The binder covered a patch of strands and adjoining loops on the target, a DUF4377 domain-containing protein from Calidithermus terrae. This surface offered a hydrophobic group of phenylalanine, isoleucine and leucine side chains, along with several arginines and an exposed loop proline. All structures and binding effects described here were model predictions, and experiments might show something different.

Target sequence: MLSVEPETRPCPGEAQRRCLALEDLTPGGWGRFALPEIAGFAFEPGYRYTLQVAVEGGSTPQTARLRLLEVVSQKWLGPVPEGIVLEVAPTLENCPGTASRECLMIRDVRGEAKGPWRPFSGTIEGFSFEEGYLYRIVVSFERQPDPRAATSLRYRMLRLLEKMPVVR

Starting design, an 87-residue minibinder: GKYFEIIYLTLYTFESLYEIIEEQFPDEYEEIVELLEEKKEKEYEPGESFEVLVESEKIDIVIEVYYVKDSDGPPYYDFIIYIFYNQ

Backbone model:
Amino acid sequence: MLSVEPETRPCPGEAQRRCLALEDLTPGGWGRFALPEIAGFAFEPGYRYTLQVAVEGGSTPQTARLRLLEVVSQKWLGPVPEGIVLEVAPTLENCPGTASRECLMIRDVRGEAKGPWRPFSGTIEGFSFEEGYLYRIVVSFERQPDPRAATSLRYRMLRLLEKMPVVR
Amino acid sequence: GKYFEIIYLTLYTFESLYEIIEEQFPDEYEEIVELLEEKKEKEYEPGESFEVLVESEKIDIVIEVYYVKDSDGPPYYDFIIYIFYNQ
């Protein structure tokens, strides 16, 4: 389990090269170290990540070759764009009037207040749902141009603020 | 410039909503009330929602209606009003 800092730093011994700033969260592990990349991991500055990785080669922090297994958590530490904050529940539920578990469960977050959980059968452009995580996102709204759509609104994610695993 | 605005209202009755809509959106008021009265005839379960859409020369209005029934208090409605300004 690795923590990734939101900013890269110069690679050890190669000041012109940028490295991920990493911490091995395993007690007695590698501690803090830096690598230019982790295979399969798309780093975006501004996030603190927690990753699960496989070691594919190298026995030291300086020589390690790592592959992403899972982005376990992700938190945006940069500027929050103007928009509406939604939480997305970690499990799908039945859409109203059906037995099909296809609806996201969302709620509005307004400062310290949170609205009720509500089923949502549409799509949120730019958002990819994975079961088992509580999400917090910033969205904007547009009129839905397709007259055949079930809703008058189109949701678009402006920023993923947080992806948190539900405790196991 | 603004593309849209959102108004959140927590109210016990539709009549309270209608007073606010009449004051703030007088041109759209009659159509909003007509659509809401039609939709509210159906009995809804807690957590169910519905929406109405009103389009006018100046604005498009979407109103989402959520029934909230909490065991600790009287039932109420959450209304979310989306206002899109026509350019």

The binder faced the target with four strands. On strand 1, F4, I6 and Y8 together reached target I84, D108, R110, S140 and F141. On strands 2 and 3, E51 hydrogen-bonded to target S152, E55 and D60 paired with target R143, and E64 paired with target R118. On strand 4, Y82 and F84 lay against target F141 and L153. Each step changed the template, meaning the best design so far, and was compared with it.

Step 1 was L53F/E55R, on strand 2, where L53 had rested on target R143 and E55 had formed a salt bridge with it. The variant came out far behind in the prediction and was dropped. The model could not place it reliably, so its contacts were unknown. Putting a positive charge in place of an arginine's acidic partner was a plausible cause, though the bulkier phenylalanine may have contributed.

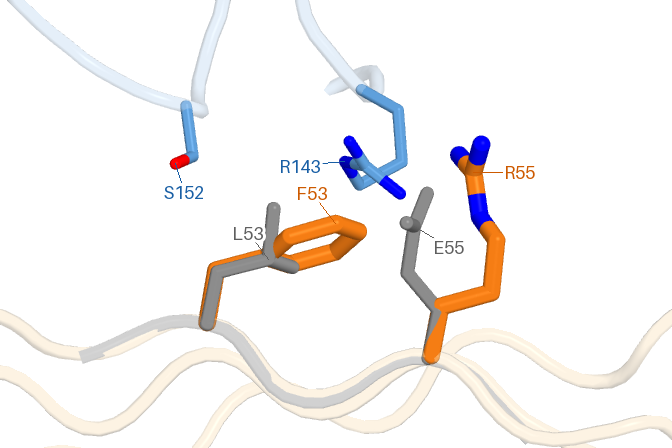
L53F/E55R laid onto the earlier pose near target R143 and S152, with old side chains in gray, new ones in orange and target residues in blue. Each close-up shows one of several predicted models, with close polar atoms joined by dashes; the description keeps to bonds found in a majority of the models.

Step 2 combined E51T/L53W. E51 had hydrogen-bonded to both the backbone and the side chain of target S152, while L53 had touched target R143. Predicted affinity was lower, and the template stayed. Again no dependable pose emerged. Threonine may have been too short to reach the serine, or tryptophan too large to sit beside the arginine.

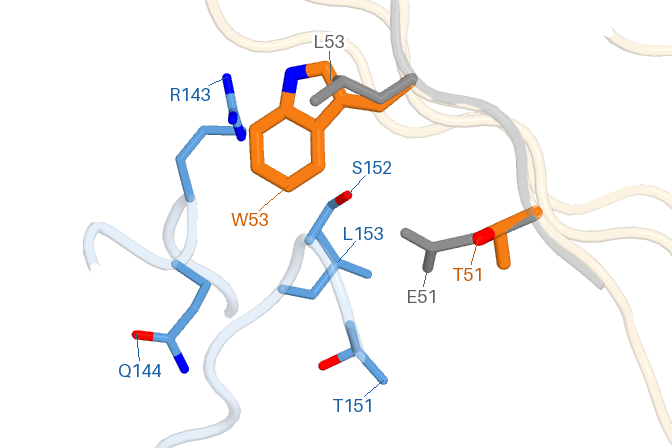
E51T/L53W laid onto the earlier pose, with target R143, T151, S152 and L153.

In step 3, I6L/Y82M altered two neighbors of target F141. I6 had also contacted target I84, and Y82 target L153. The pair was predicted to impair binding and was not kept. With no trustworthy placement, there were no contacts to explain why. Both new side chains were hydrophobic, which suggested that shape mattered at one or both sites.

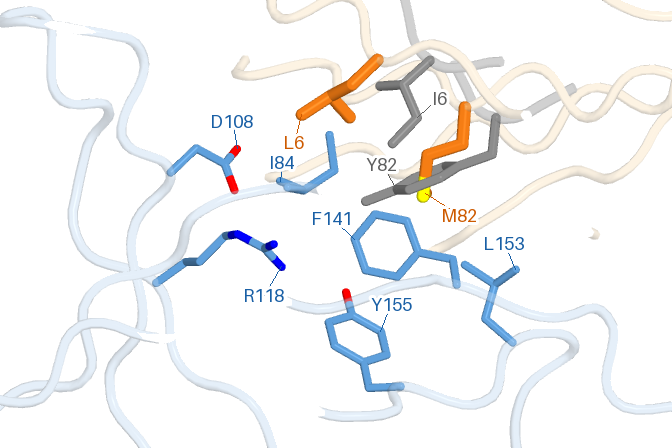
I6L/Y82M among target I84, F141, L153 and Y155.

Step 4 made the single change I6V, shortening the strand 1 side chain that lay against target I84 and F141. It came out ahead in the prediction, and V6 entered the template. Valine kept both contacts, and elsewhere binder E51 settled against target T151 and S152. Valine retains the branching near the backbone that suits a strand, and having one carbon fewer may have let the binder seat more comfortably.

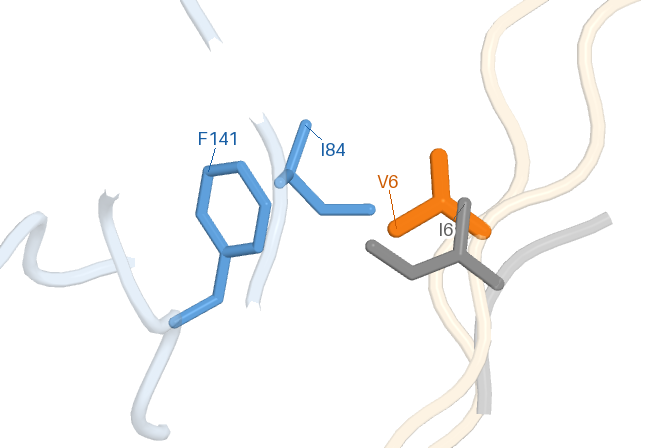
I6V beside target I84 and F141.

Step 5, D78L, replaced a strand 4 aspartate that only grazed target P116 in the template. The change was predicted to be advantageous and was carried forward. Leucine made fuller contact with the proline, as did binder V68, and binder Y82 gained a hydrogen bond to target Y155. Binder Y8 lost its hydrogen bond to target D108, and E51 its contact with target T151. A proline ring offers a nonpolar face, which probably suited leucine better than a carboxylate that prefers to stay in water.

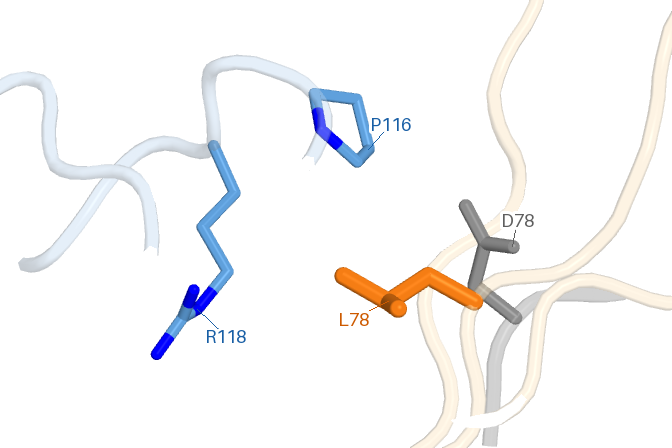
D78L with target P116 and R118.

Step 6 introduced E51Y at the glutamate that held target S152 through backbone and side-chain hydrogen bonds. By the model, this variant was far less likely to bind, and it was discarded. The tyrosine bonded to the backbone of target E142 and leaned on target L153 in a shifted pose. Some contacts formed elsewhere, but binder F4 left target S140 and F141, and V6 left target I84. The glutamate seemed to help keep the binder in register, which a large ring apparently could not do.

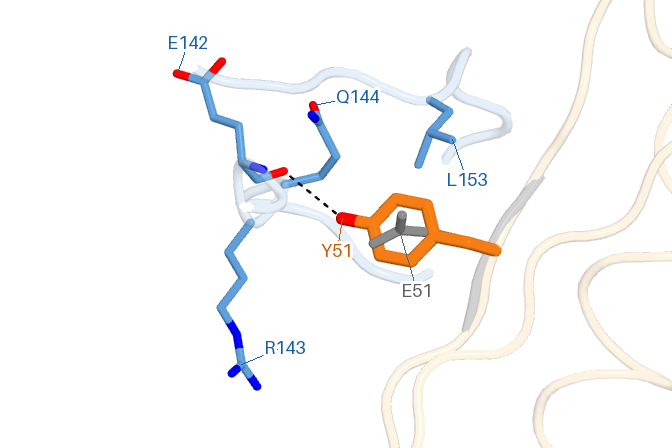
E51Y with target E142, R143, Q144 and L153, the old binder laid onto the new pose.

In step 7, F84V removed a binder ring that had spanned target F141, E142, R143 and L153. The change was predicted to be tolerated, with no clear gain, so the template kept F84. Valine still reached target F141 and R143, and binder Y82 came to rest against target Y155. A smaller hydrophobic group appeared sufficient here.

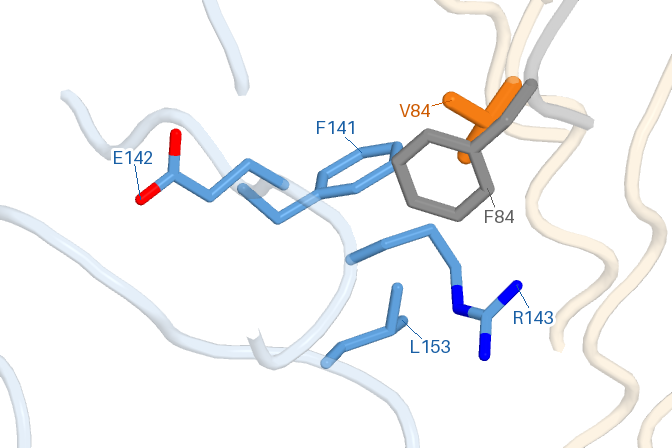
Binder F84V facing target F141, E142, R143 and L153.

Step 8 was V6G/F84E. V6 had sat against target I84 and F141, and binder F84 across target F141, E142, R143 and L153. The combination was predicted to be damaging and was set aside. Glycine hardly reached target I84, and the glutamate only brushed target R143. The pose moved, and binder F4 lost target S140. Stripping nonpolar cover from target F141 was the likely cost, though the share of each change was unresolved.

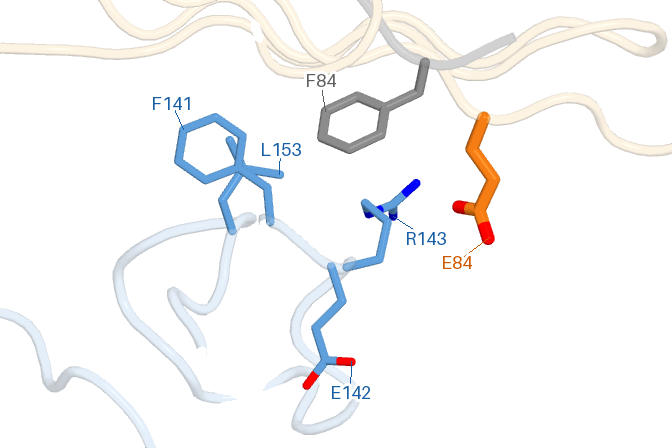
Binder F84E with target F141, E142, R143 and L153.

Step 9, F4Y/Y8F, added a hydroxyl to one strand 1 ring and took one from another. F4 had lain on target S140 and F141, and Y8 on target D108 and R110. Predicted affinity was higher, and both changes joined the template. Y4 kept its contacts and added a hydrogen bond to the backbone of target F141, while F8 kept its own and also reached target I84. Binder E64 bonded to target Y155, and L78 took over from I80 against target R118. The new backbone bond and the more hydrophobic ring could each have helped, but neither change was tried alone.

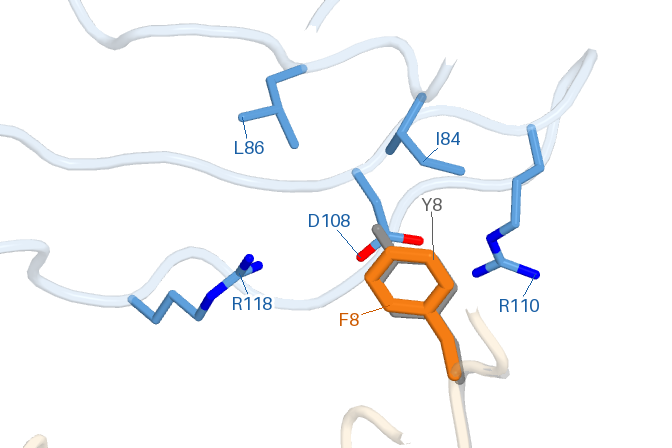
Y8F near target I84, D108 and R110.

Step 10 made I80Q on strand 4, where the isoleucine had only glancing contact with target R118. The variant came out behind in the prediction, so I80 stayed. Glutamine hydrogen-bonded to that arginine, as did binder Y66, but L78 lost its contact with it and binder Y76 came away from target P116. The new bonds perhaps failed to repay the lost nonpolar contact and the cost of taking an amide out of water.

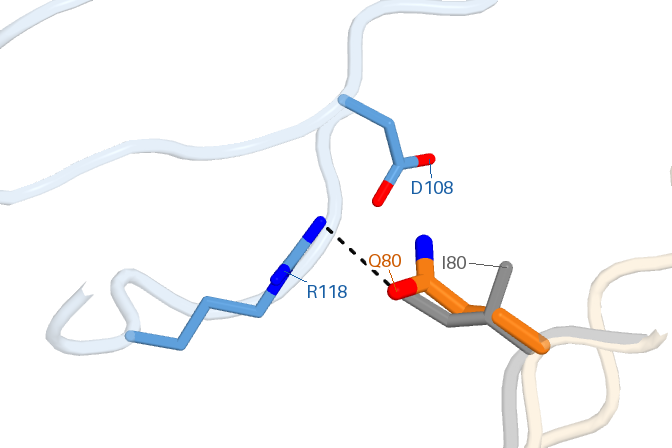
I80Q beside target D108 and R118.

Step 11 paired S71E/L78S. S71 lay in a loop with no lasting target contact, whereas L78 had rested on target P116 and R118. The model rated this variant less likely to bind, and it was not adopted. E71 found no steady partner, and S78 touched only the proline. Binder Y76 lost target P116, and E64 and Y82 lost their bonds to target Y155, with E64 pairing with target R118 instead. Losing leucine's nonpolar bulk was the likelier cause, although the loop change could not be excluded.

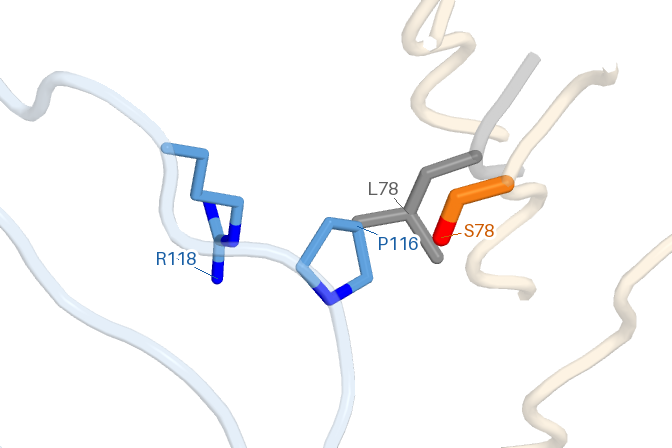
L78S with target P116 and R118.

In step 12, T10D replaced a strand 1 threonine that had just skimmed target P116. Predicted affinity was about the same, and the template was unchanged. The aspartate formed a salt bridge with target R110. Such a pair at the rim of an interface may gain little, because water already serves both charges well.

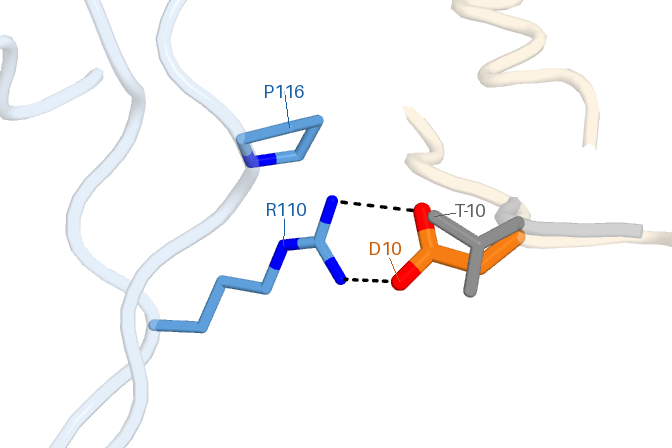
T10D near target R110 and P116.

Step 13, K2E, reversed the charge of a binder loop residue that had no regular partner on the target. The two designs came out level in the prediction, and K2 remained. The glutamate made only faint contact with target E142, probably too little for its charge to matter.

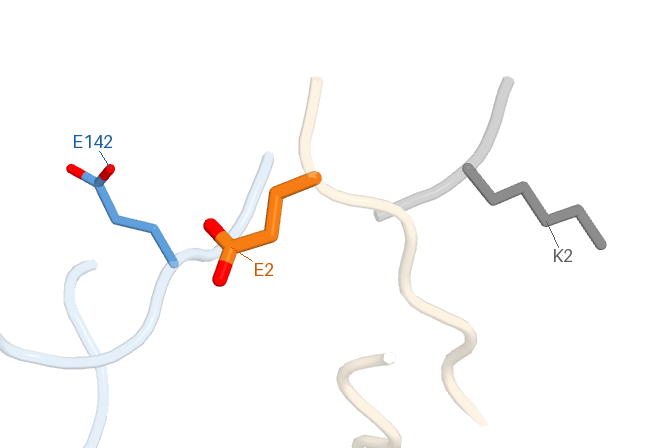
K2E and target E142, with the old binder laid onto the new pose.

Step 14 applied G73E to a loop glycine that made no consistent contact with the target. It was predicted to be neutral and was not carried forward. The glutamate likewise found no partner, and presumably stayed in solvent.

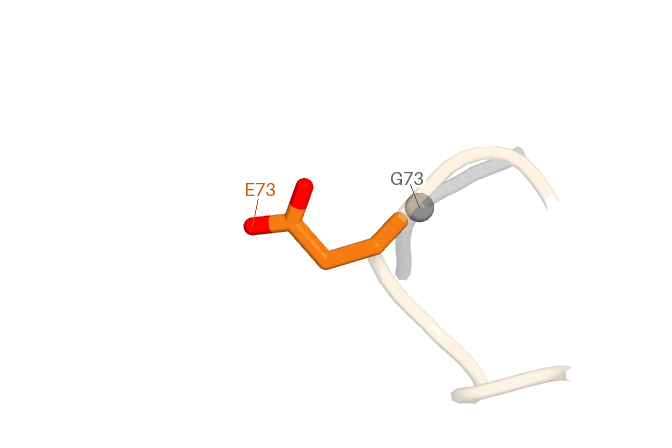
G73E, with no target residue near enough to be drawn.

Step 15 was Y82V. The tyrosine had lain against target F141 and L153 and hydrogen-bonded to target Y155. By the model, the variant was about as likely to bind as the template, which kept Y82. Valine held both hydrophobic contacts without the hydrogen bond, and binder E64 gained contact with target L153. Nonpolar contact therefore seemed to be the main job of this position.

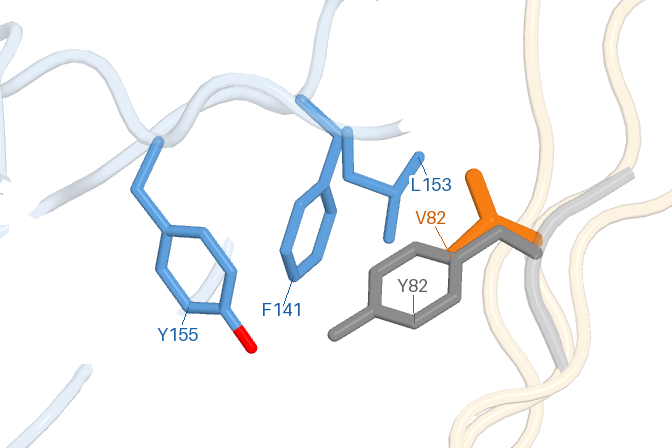
Y82V against target F141, L153 and Y155.

Step 16 tried Y82I at the same tyrosine, with its contacts to target F141, L153 and Y155. Predicted binding again hardly moved, and the template stood. Isoleucine covered target F141 and L153, while binder E64 lay against target L153 and Y155. This supported the inference that a branched aliphatic group could stand in for the ring and its hydroxyl.

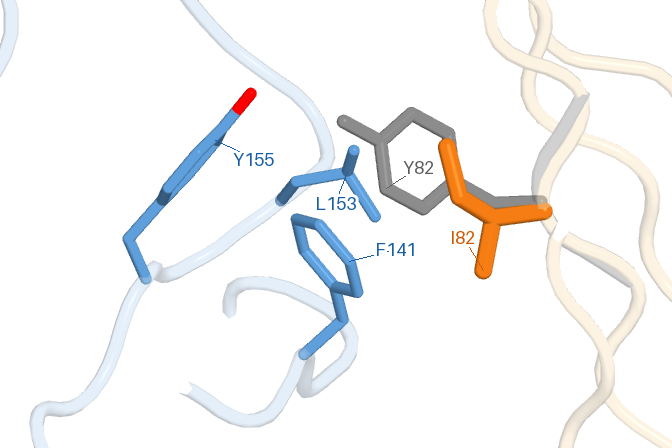
Y82I against target F141, L153 and Y155.

Step 17 combined F8W/Y66M. F8 had contacted target I84, D108 and R110, and Y66 on strand 3 had lain along target R118. The pair was predicted to impair binding severely and was dropped. Tryptophan kept target D108 and R110 but lost I84, while methionine still touched target R118. Binder L78 lost that arginine, V62 lost target S152, and E64 switched from target Y155 to R118. An oversized ring at position 8, or the absence of an aromatic face against the arginine, could have caused this, and the two effects could not be separated.

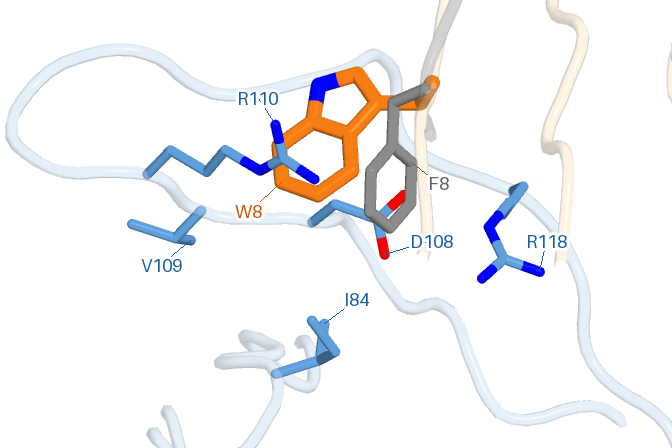
F8W among target I84, D108, R110 and R118.

Step 18, V6I/L78D, restored two starting residues. V6 had touched target I84 and F141, and L78 target P116 and R118. Predicted affinity was lower, so V6 and L78 stayed. Isoleucine made the same contacts as valine. Aspartate touched the proline and formed salt bridges with target R110 and R118, but it also sat near the like charge of target D108. Both hydrogen bonds to target Y155 disappeared, as did the contact of binder Y76 with the proline. The result agreed with steps 4 and 5, and suggested that the salt bridges did not offset the repulsion and the poorer fit.

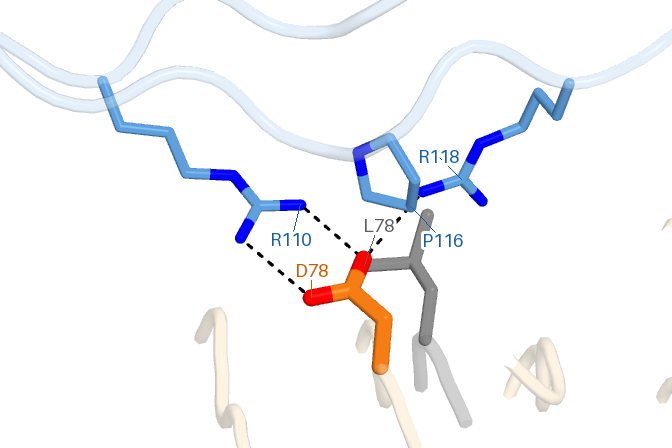
L78D with target R110, P116 and R118.

The best design overall was the template from step 9, which carried F4Y/I6V/Y8F/D78L. It came out far ahead of the starting design in the prediction, and its interface was modelled with confidence.

Final sequence: GKYYEVIFLTLYTFESLYEIIEEQFPDEYEEIVELLEEKKEKEYEPGESFEVLVESEKIDIVIEVYYVKDSDGPPYYLFIIYIFYNQ

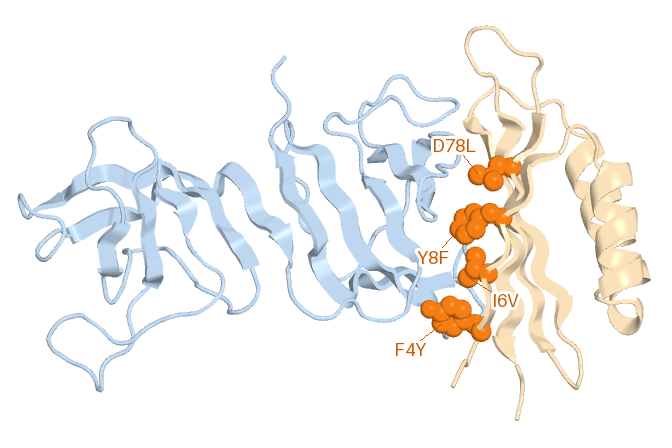
The whole final complex, with the target in pale blue, the binder in pale orange and the side chains that differ from the start as orange spheres.

Taken together, the predictions favored well-fitted nonpolar cover over target I84, F141 and L153. At binder position 6, valine did better than isoleucine. Tyrosine at position 4, bonded to the backbone of target F141, and phenylalanine at position 8 were favored as a pair. Binder positions 82 and 84 were more permissive, since each accepted a smaller branched hydrophobic residue when changed alone. Around target P116 and R118, the model preferred leucine to aspartate at position 78 and isoleucine to glutamine at 80, with binder Y66, V68 and Y76 completing that patch. The favored designs also kept binder E51 on target S152, and L53 with the acidic E55 and D60 around target R143, although D60 was never varied.

Adding an acid at binder position 2, 10 or 73 brought no predicted benefit. The predictions went strongly against tyrosine at position 51. On the less certain evidence of paired changes, they also argued against large rings at 53, a positive charge at 55, tryptophan at 8 with methionine at 66, and glycine at 6 with glutamate at 84. Near target P116 and R118, they favored keeping hydrophobic side chains even where a polar one could form a new hydrogen bond or salt bridge.